# Antibody replacements against caspase-10

The target is caspase-10 isoform X2 from Amniota, possibly a single domain of it: MSSRNQSWIFGPEDNGREKLRRRLLSIDSNLGDLEVQKLKFLCRDFVPHKKLEKASSALDIFDHLINEELLSEEDTFLLAELLYIMKQNSLLRHLGYTKEQVKGLLPTRKQVSPFRL

The starting antibody Fv, with heavy (HC) and light (LC) chains each numbered sequentially: VH: DVQLQESGPSLVKPSQTLSLTCSVTGDSRKVRRLSWIRKFPGNRLEYMGFVTKSGVTLYNPSLKSRISITRDTSKNQYYLDLNSVTTEDTATYYCANGLLDYWGQGTLVTVSA VL: DIVLTQSPATLSVTPGNSVSLSCRASQSIFNNLHWYQQKSHESPRLLIKYASESVSGIPSRFSGSGSGTDFTLSINSVETEDFGMYFCQQRIGLLSTFGGGTKLEIK

Predicted starting complex, target first:
Amino acid sequence: MSSRNQSWIFGPEDNGREKLRRRLLSIDSNLGDLEVQKLKFLCRDFVPHKKLEKASSALDIFDHLINEELLSEEDTFLLAELLYIMKQNSLLRHLGYTKEQVKGLLPTRKQVSPFRL
Amino acid sequence: DVQLQESGPSLVKPSQTLSLTCSVTGDSRKVRRLSWIRKFPGNRLEYMGFVTKSGVTLYNPSLKSRISITRDTSKNQYYLDLNSVTTEDTATYYCANGLLDYWGQGTLVTVSA
Amino acid sequence: DIVLTQSPATLSVTPGNSVSLSCRASQSIFNNLHWYQQKSHESPRLLIKYASESVSGIPSRFSGSGSGTDFTLSINSVETEDFGMYFCQQRIGLLSTFGGGTKLEIK
């Protein structure tokens, strides 16, 4: 079948951690300056202000989320939710979600939480 | 390898604050965020919340303003404070990493007059 | 809130026989379901992650299946060391919930 994975700059092999990072690169490459500013706004509760000020790309934000284990190969739903909120539904496929899956997984409760946007 | 160990009082009176410490030794890099979980009599587990290295917290809504999870980076210690306890807060309290694959041994806290 | 319902509450089995434990989610969590074992006086131990992925150091007699809302933990040829509590857990987002548990006991 197709060897699509071999076109990636970092190699074709899909193991969990390398797969996540390569998918994050693909997501970042599709986020322009406006989208990065939206991401910074949404991440004010997850990323210290100093790090947000320094961030020049989505990768800077993703790296902080990974380092804090707010994003990992085992749990990518925070990023999927952020992309859904930003109306970047076509990018969800890089995390293995569809728009409908993310919508269905969002809680329907009307509870206020400092973590939820 | 990494080790987590809970410490604190085993008996707390109603209306007081339950305060526990989790000490992390060994390869502390494996604990990127620290979680607290409790197990009630009758074997029900409840995830209480976490704190990250940078101080970001998330708390179970059922505990709302009663819970505070903090850390002291200079001591590799993490703290749980649960205010205004009742006998319903009697449980074994565990600390664990964020992915819940490293757990402390647990400490039983009884809330009674 | 995602609620996880485990059944049965107690399961009695003769060592050597096989068993299946059920976990049902109140809404789809597709494969984000994890299984833990807790023996008396011990901390929980992760057995299966993401519904069916094996965990290093866990005996191969433990396996998981399911997706969406219905999940199963299977233990082939139960050994005496397997008796204890079994919990399912979901991690959608960062706030976990656990099922009520199944006690596996000797018949």

Every structure and binding outcome here comes from computation, not measurement.

## HC threonine 52 to tyrosine

HC Thr52 in CDR-H2 hydrogen-bonds to target Glu68 and rests against it and Leu70. What does tyrosine do here?

Result: Predicted affinity decreases sharply, and the starting design remains the running best. No reliable binding arrangement emerges, perhaps because the ring cannot fit where the short hydroxyl side chain does.

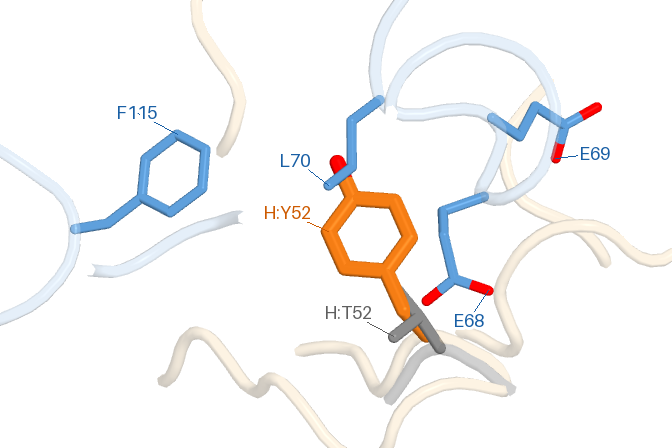
HC threonine 52 to tyrosine, overlaid on the earlier complex, with the old side chain gray, the new one orange, and target Glu68, Glu69, Leu70 and Phe115 blue. Throughout, dashed lines are the polar contacts of just the one model drawn; the text follows the consensus of the predictions, so the two can differ.

## HC glycine 98 to threonine

HC Gly98 in CDR-H3 grazes target Glu69. What happens when it becomes threonine?

Result: The replacement is predicted to weaken binding greatly and is dropped. The mutant cannot be placed with confidence; the loop may need glycine's small size or flexibility.

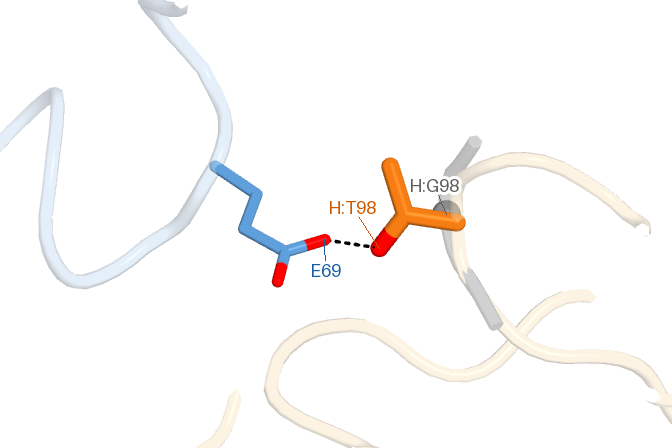
HC glycine 98 to threonine, with target Glu69.

## HC leucine 58 to tyrosine

HC Leu58 in CDR-H2 just reaches target Ser113. How does tyrosine compare?

Result: The modelled interface deteriorates, so leucine stays. The antibody's placement becomes uncertain, possibly because a rigid ring is harder to accommodate.

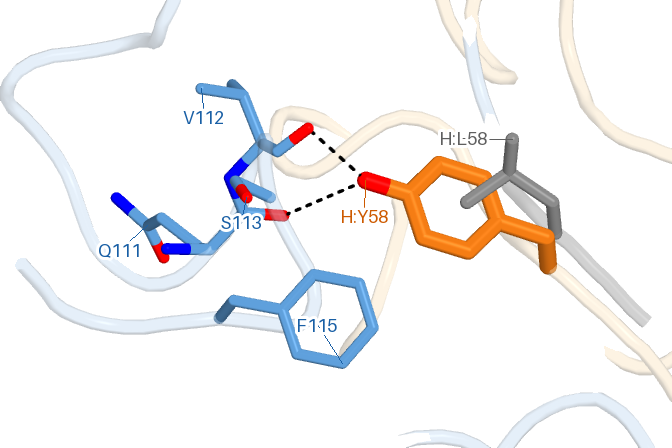
HC leucine 58 to tyrosine, with target Gln111, Val112, Ser113 and Phe115.

## HC leucine 99 to tyrosine, LC phenylalanine 30 to leucine, LC leucine 94 to proline

HC Leu99 (CDR-H3), LC Phe30 (CDR-L1) and LC Leu94 (CDR-L3) contact target Glu69, Tyr97 and Leu70, respectively. What follows from replacing all three?

Result: Predicted affinity is about unchanged, and none is kept. HC Tyr99 retains target Glu69 and hydrogen-bonds to Ser72. LC Leu30 only brushes target Gly96, while LC Pro94 meets target Phe77, which LC Ile92 loses. HC Thr57 gains a backbone hydrogen bond with target Arg116. Gains and losses plausibly cancel.

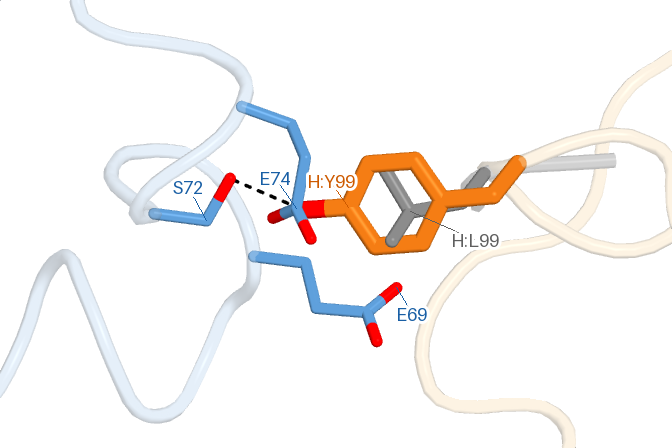
HC leucine 99 to tyrosine, with target Glu69, Ser72 and Glu74.

## HC leucine 58 to tryptophan

What if HC Leu58, with its faint contact to target Ser113, becomes tryptophan?

Result: This is predicted to destabilize the complex severely, and the running best stands. No dependable structure results. Tryptophan costs more than tyrosine, suggesting limited room.

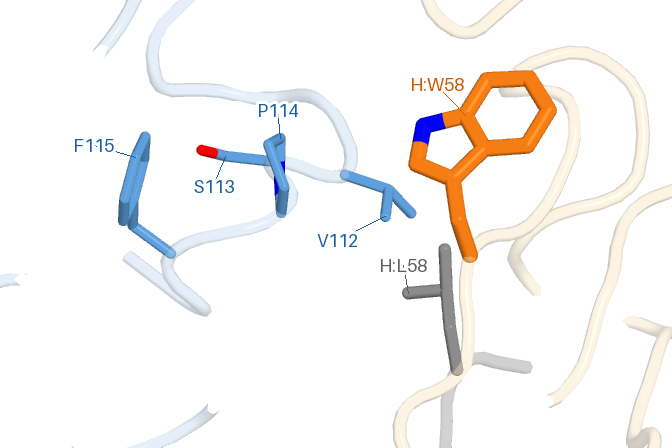
HC leucine 58 to tryptophan, with target Val112, Ser113, Pro114 and Phe115.

## HC phenylalanine 50 to lysine

HC Phe50 in CDR-H2 lies against target Leu70. How does lysine fare?

Result: Predicted affinity decreases steeply, so phenylalanine remains. The mutant has no convincing binding mode, probably because it puts a charge into a hydrophobic contact.

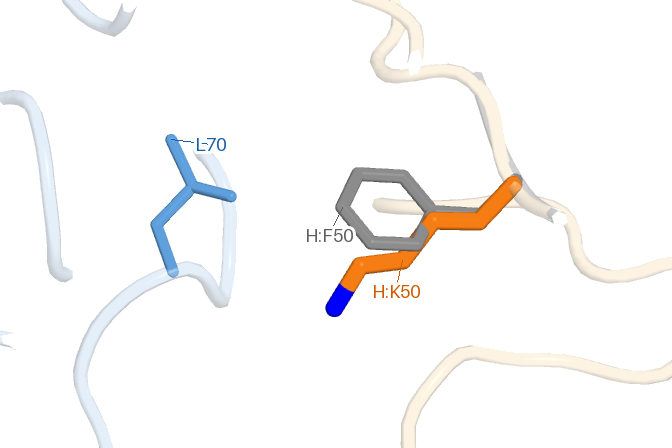
HC phenylalanine 50 to lysine, overlaid on the earlier complex, with target Leu70.

## HC lysine 53 to histidine, HC valine 56 to tryptophan, LC isoleucine 92 to leucine

In CDR-H2, HC Lys53 skims target Asn67 and Glu68, and HC Val56 meets target Phe46. LC Ile92 in CDR-L3 contacts target Phe77 and Leu105. What do these replacements do together?

Result: Predicted binding holds roughly level, and the starting design stays. The HC His53 backbone hydrogen-bonds to target Glu68, HC Trp56 spans target Phe46, Leu70 and Pro114, and LC Leu92 trades target Phe77 for Tyr97. HC Leu99 loses target Glu69. Broader contact alone appears insufficient.

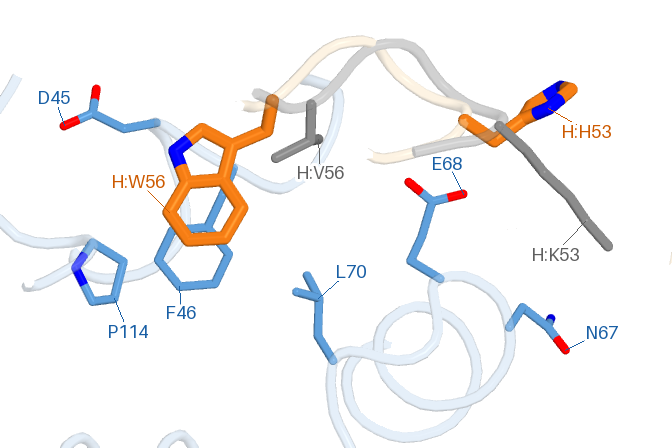
HC valine 56 to tryptophan and lysine 53 to histidine, with target Phe46, Glu68, Leu70 and Pro114.

## LC phenylalanine 30 to methionine

LC Phe30 leans on target Tyr97. What changes with methionine?

Result: The modelled interface is about as good as before, and the mutant is not adopted. LC Met30 touches target Tyr97 and Gln101, so a flexible hydrophobic chain seems able to stand in for the ring.

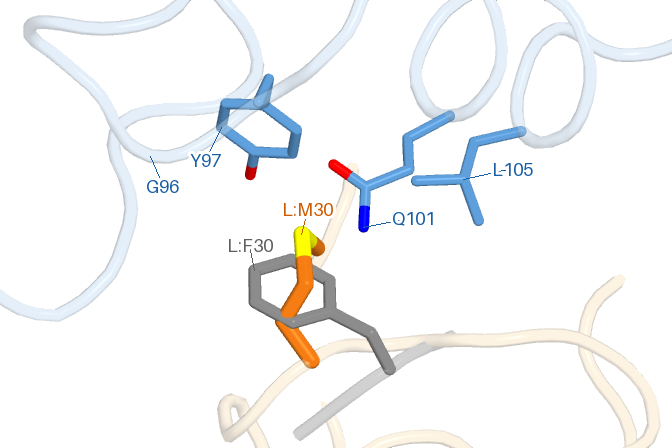
LC phenylalanine 30 to methionine, with target Tyr97 and Gln101.

## LC lysine 49 to arginine, LC tyrosine 50 to aspartate, LC isoleucine 92 to leucine

Framework LC Lys49 grazes target Glu74, while LC Tyr50 in CDR-L2 rests on that residue and hydrogen-bonds to its backbone. LC Ile92 contacts target Phe77 and Leu105. How does this mutant behave?

Result: It is predicted to weaken binding greatly and is discarded. No trustworthy arrangement is found. Repulsion between the new aspartate and target Glu74 is plausible, although that replacement is not tested alone.

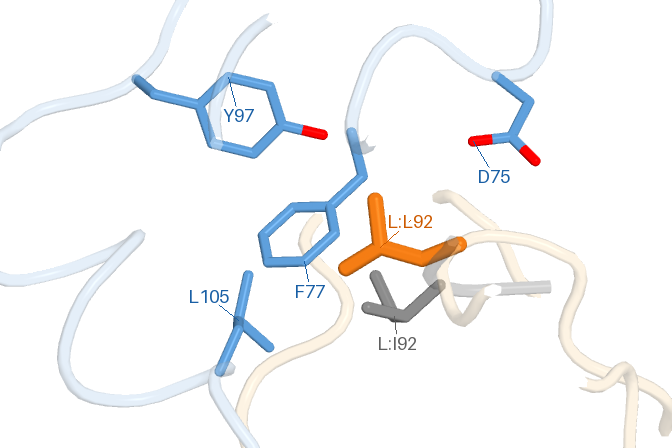
LC isoleucine 92 to leucine, overlaid on the earlier complex, with target Asp75, Phe77, Tyr97 and Leu105.

## HC lysine 53 to proline

HC Lys53 makes only glancing contact with target Asn67 and Glu68. What is the effect of proline?

Result: The modelled interface improves, making this the running best. HC Pro53 sits against target Glu68. The HC Arg33 backbone gains a hydrogen bond to target Glu69, which HC Leu99 no longer contacts. Proline may hold the loop in a suitable shape.

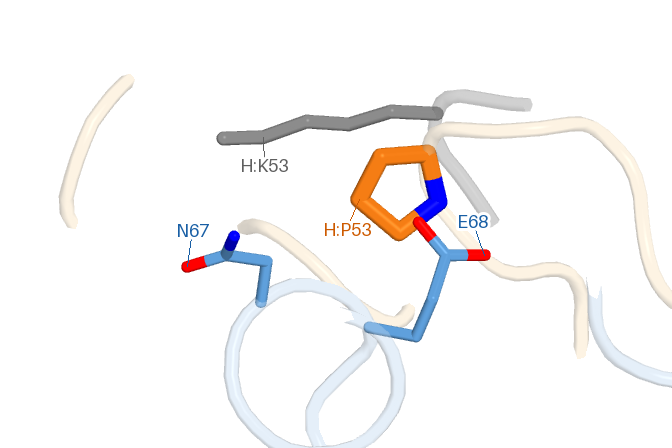
HC lysine 53 to proline, with target Asn67 and Glu68.

## HC arginine 32 to tyrosine, HC glycine 98 to arginine, LC leucine 95 to glycine

HC Arg32 in CDR-H1 contacts target Asn67 and Glu69 and hydrogen-bonds to the Asn67 backbone, close to the like charge of target Arg17. HC Gly98 brushes target Glu69, and LC Leu95 in CDR-L3 meets target Val112. What comes of changing all three?

Result: Predicted affinity decreases drastically, and none is retained. With no reliable structure, the cause is unclear, though both replacements of HC Gly98 now accompany large losses.

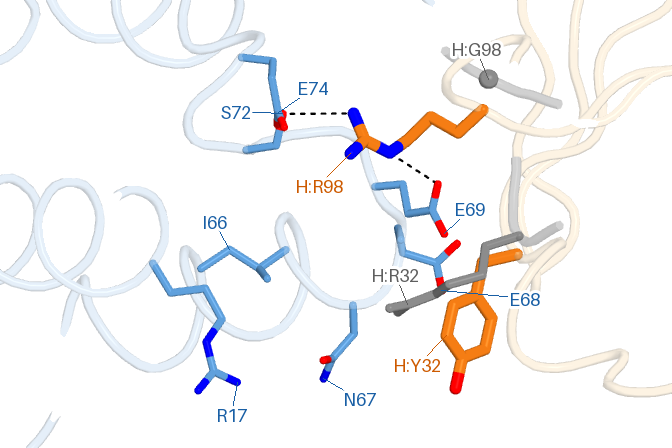
HC arginine 32 to tyrosine and glycine 98 to arginine, with target Arg17, Asn67 and Glu69.

## HC arginine 32 to histidine

What if only HC Arg32, touching target Asn67 and Glu69 near Arg17, changes to histidine?

Result: The replacement is predicted to destabilize the complex strongly, so arginine stays. The binding geometry is unresolved. Arginine's reach and charge beside target Glu69 may outweigh any repulsion from Arg17.

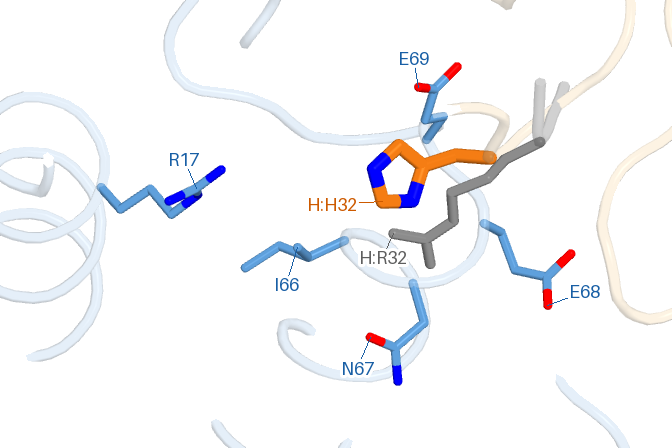
HC arginine 32 to histidine, with target Arg17, Asn67 and Glu69.

## HC valine 56 to alanine

HC Val56 rests on target Phe46. How does the smaller alanine compare?

Result: Predicted affinity increases greatly, and this mutant becomes the running best. The antibody shifts, bringing HC Ala56 against target Phe115 and Leu117 and HC Phe50 against target Phe115. HC Thr57 hydrogen-bonds to the target Arg116 backbone through both backbone and side chain. Valine and tryptophan both engage target Phe46; alanine may free the loop to settle on the target's C-terminal segment instead.

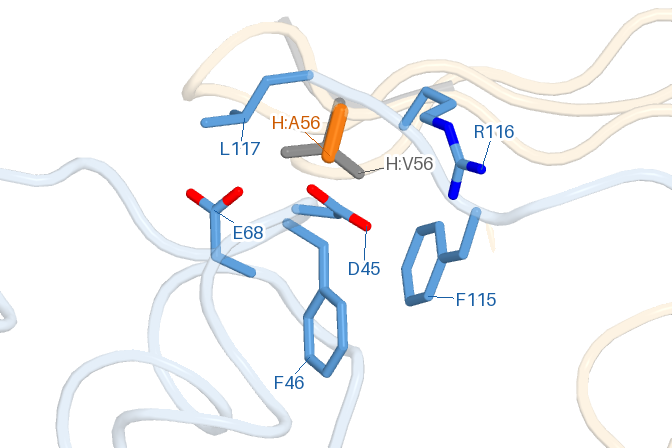
HC valine 56 to alanine, with target Phe46, Phe115, Arg116 and Leu117.

## HC serine 54 to valine

HC Ser54 in CDR-H2 touches target Pro48 and hydrogen-bonds to Glu68 through its backbone and hydroxyl. What does valine do?

Result: The modelled interface deteriorates badly, and serine is kept. No confident placement remains, likely because valine removes a hydrogen-bond donor and crowds the carboxylate.

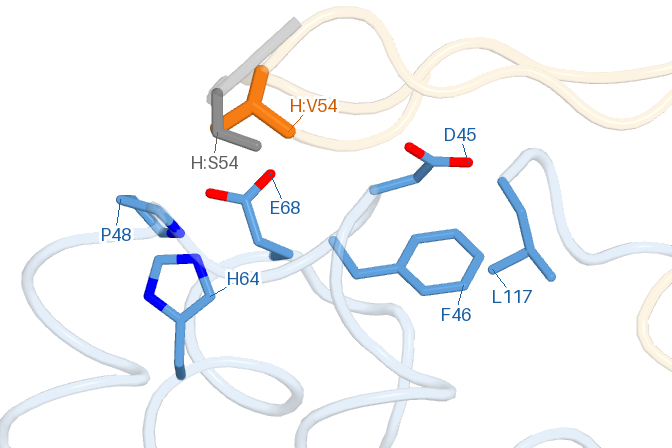
HC serine 54 to valine, with target Pro48, His64 and Glu68.

## LC glutamine 27 to leucine, LC phenylalanine 30 to valine, LC isoleucine 92 to methionine

LC Gln27 in CDR-L1 and LC Ile92 now contact target Leu105, while LC Phe30 covers target Tyr97 and Gln101. How does this combination fare?

Result: It is predicted to weaken binding and is set aside. LC Met92 reaches target Tyr97 and Leu105, but LC Leu27 and Val30 merely graze target Gly104 and Gln101, respectively. Thinner CDR-L1 contact may explain the loss.

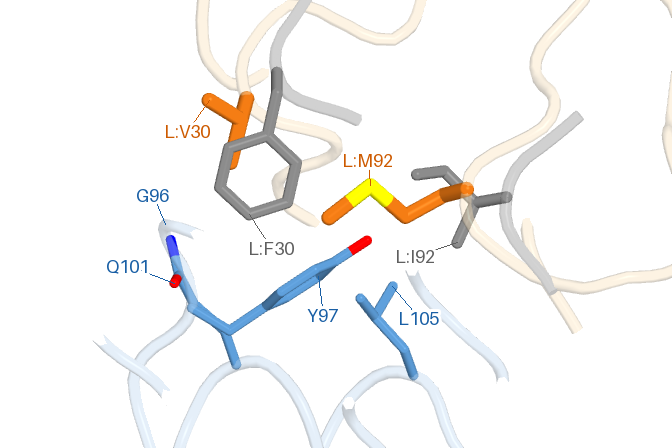
LC isoleucine 92 to methionine and phenylalanine 30 to valine, with target Tyr97, Gln101 and Leu105.

## HC arginine 29 to isoleucine, HC leucine 99 to glutamine, LC glycine 93 to arginine

HC Arg29 in CDR-H1 has no persistent target contact. HC Leu99 skims target Asp75, and LC Gly93 in CDR-L3 skims target Phe77. What happens when all three are replaced?

Result: Together they are predicted to stabilize the complex, and all enter the running best. LC Arg93 lies along target Phe77 and hydrogen-bonds to the Leu105 backbone, while neither new HC residue holds a contact. LC Asn32 gains a hydrogen bond to target Asp75, though some contacts disappear, including HC Ala56 with target Leu117. Arginine's long chain and hydrogen-bonding tip may suit this site, but its contribution is not isolated.

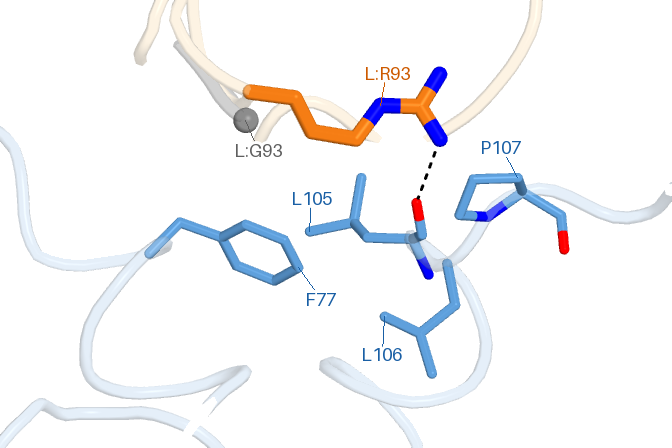
LC glycine 93 to arginine, with target Phe77, Leu105, Leu106 and Pro107.

## HC glycine 55 to leucine, HC leucine 58 to tyrosine, LC tyrosine 50 to histidine

HC Gly55 in CDR-H2 brushes target Arg116 and Leu117, and HC Leu58 contacts target Ser113 and Phe115. LC Tyr50 rests on target Glu74 and Asp75, hydrogen-bonding to the latter. What is the joint effect?

Result: Predicted affinity decreases, leaving the running best in place. The antibody shifts: HC Leu55 has no lasting contact, HC Tyr58 moves to target Phe46 and Leu70, and LC His50 hydrogen-bonds to target Glu74. HC Phe50 loses target Phe115, and HC Thr57 loses its backbone pairing with target Arg116. New LC salt bridges to target Glu74 and Asp75 apparently cannot compensate.

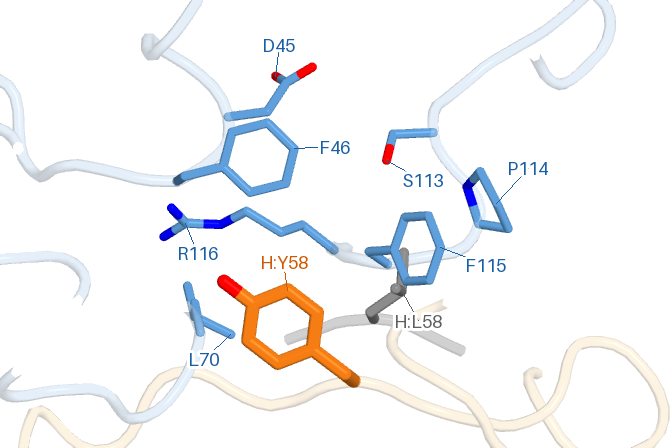
HC leucine 58 to tyrosine, with target Phe46, Leu70, Ser113 and Phe115.

## Which design is best overall?

The best design combines HC arginine 29 to isoleucine, lysine 53 to proline, valine 56 to alanine and leucine 99 to glutamine with LC glycine 93 to arginine. Its interface is confidently modelled, and its predicted binding is far stronger than at the start.

Final sequence: VH: DVQLQESGPSLVKPSQTLSLTCSVTGDSIKVRRLSWIRKFPGNRLEYMGFVTPSGATLYNPSLKSRISITRDTSKNQYYLDLNSVTTEDTATYYCANGQLDYWGQGTLVTVSA VL: DIVLTQSPATLSVTPGNSVSLSCRASQSIFNNLHWYQQKSHESPRLLIKYASESVSGIPSRFSGSGSGTDFTLSINSVETEDFGMYFCQQRIRLLSTFGGGTKLEIK

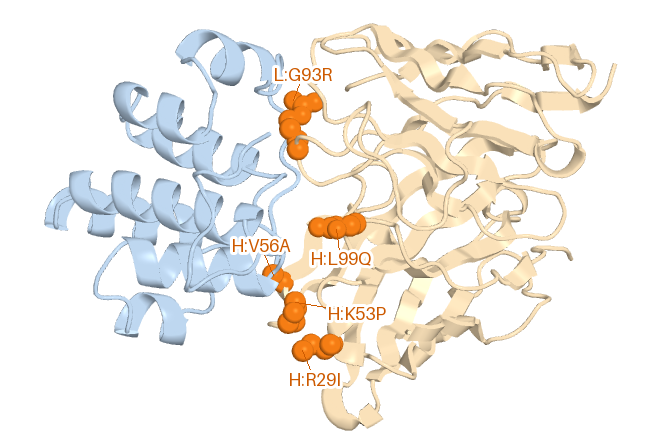
The whole final complex, with the target pale blue, the binder pale orange and side chains that differ from the start as orange spheres.

## What does this target want from a binder?

Around target Glu68, the predictions favor small hydroxyl side chains at HC 52 and 54, with proline between them. Beside target Glu69, they favor arginine at HC 32 and glycine at HC 98. Hydrophobic HC Phe50 and Leu58 cover target Leu70 and Phe115 between them, and alanine at HC 56 appears to help the loop pair with the target Arg116 backbone.

On the LC, the favored design offers hydrogen bonds from Tyr50 and Asn32 to target Asp75. Sizeable hydrophobic residues at LC 30 and 92, along with LC Arg93, cover the patch formed by target Phe77, Tyr97 and Leu105.

The predictions disfavor large aromatic rings at HC 52 or 58, lysine at HC 50, valine at HC 54 and, less certainly, an acidic residue at LC 50. Close fit and well-placed hydrogen bonds seem to matter more than added bulk.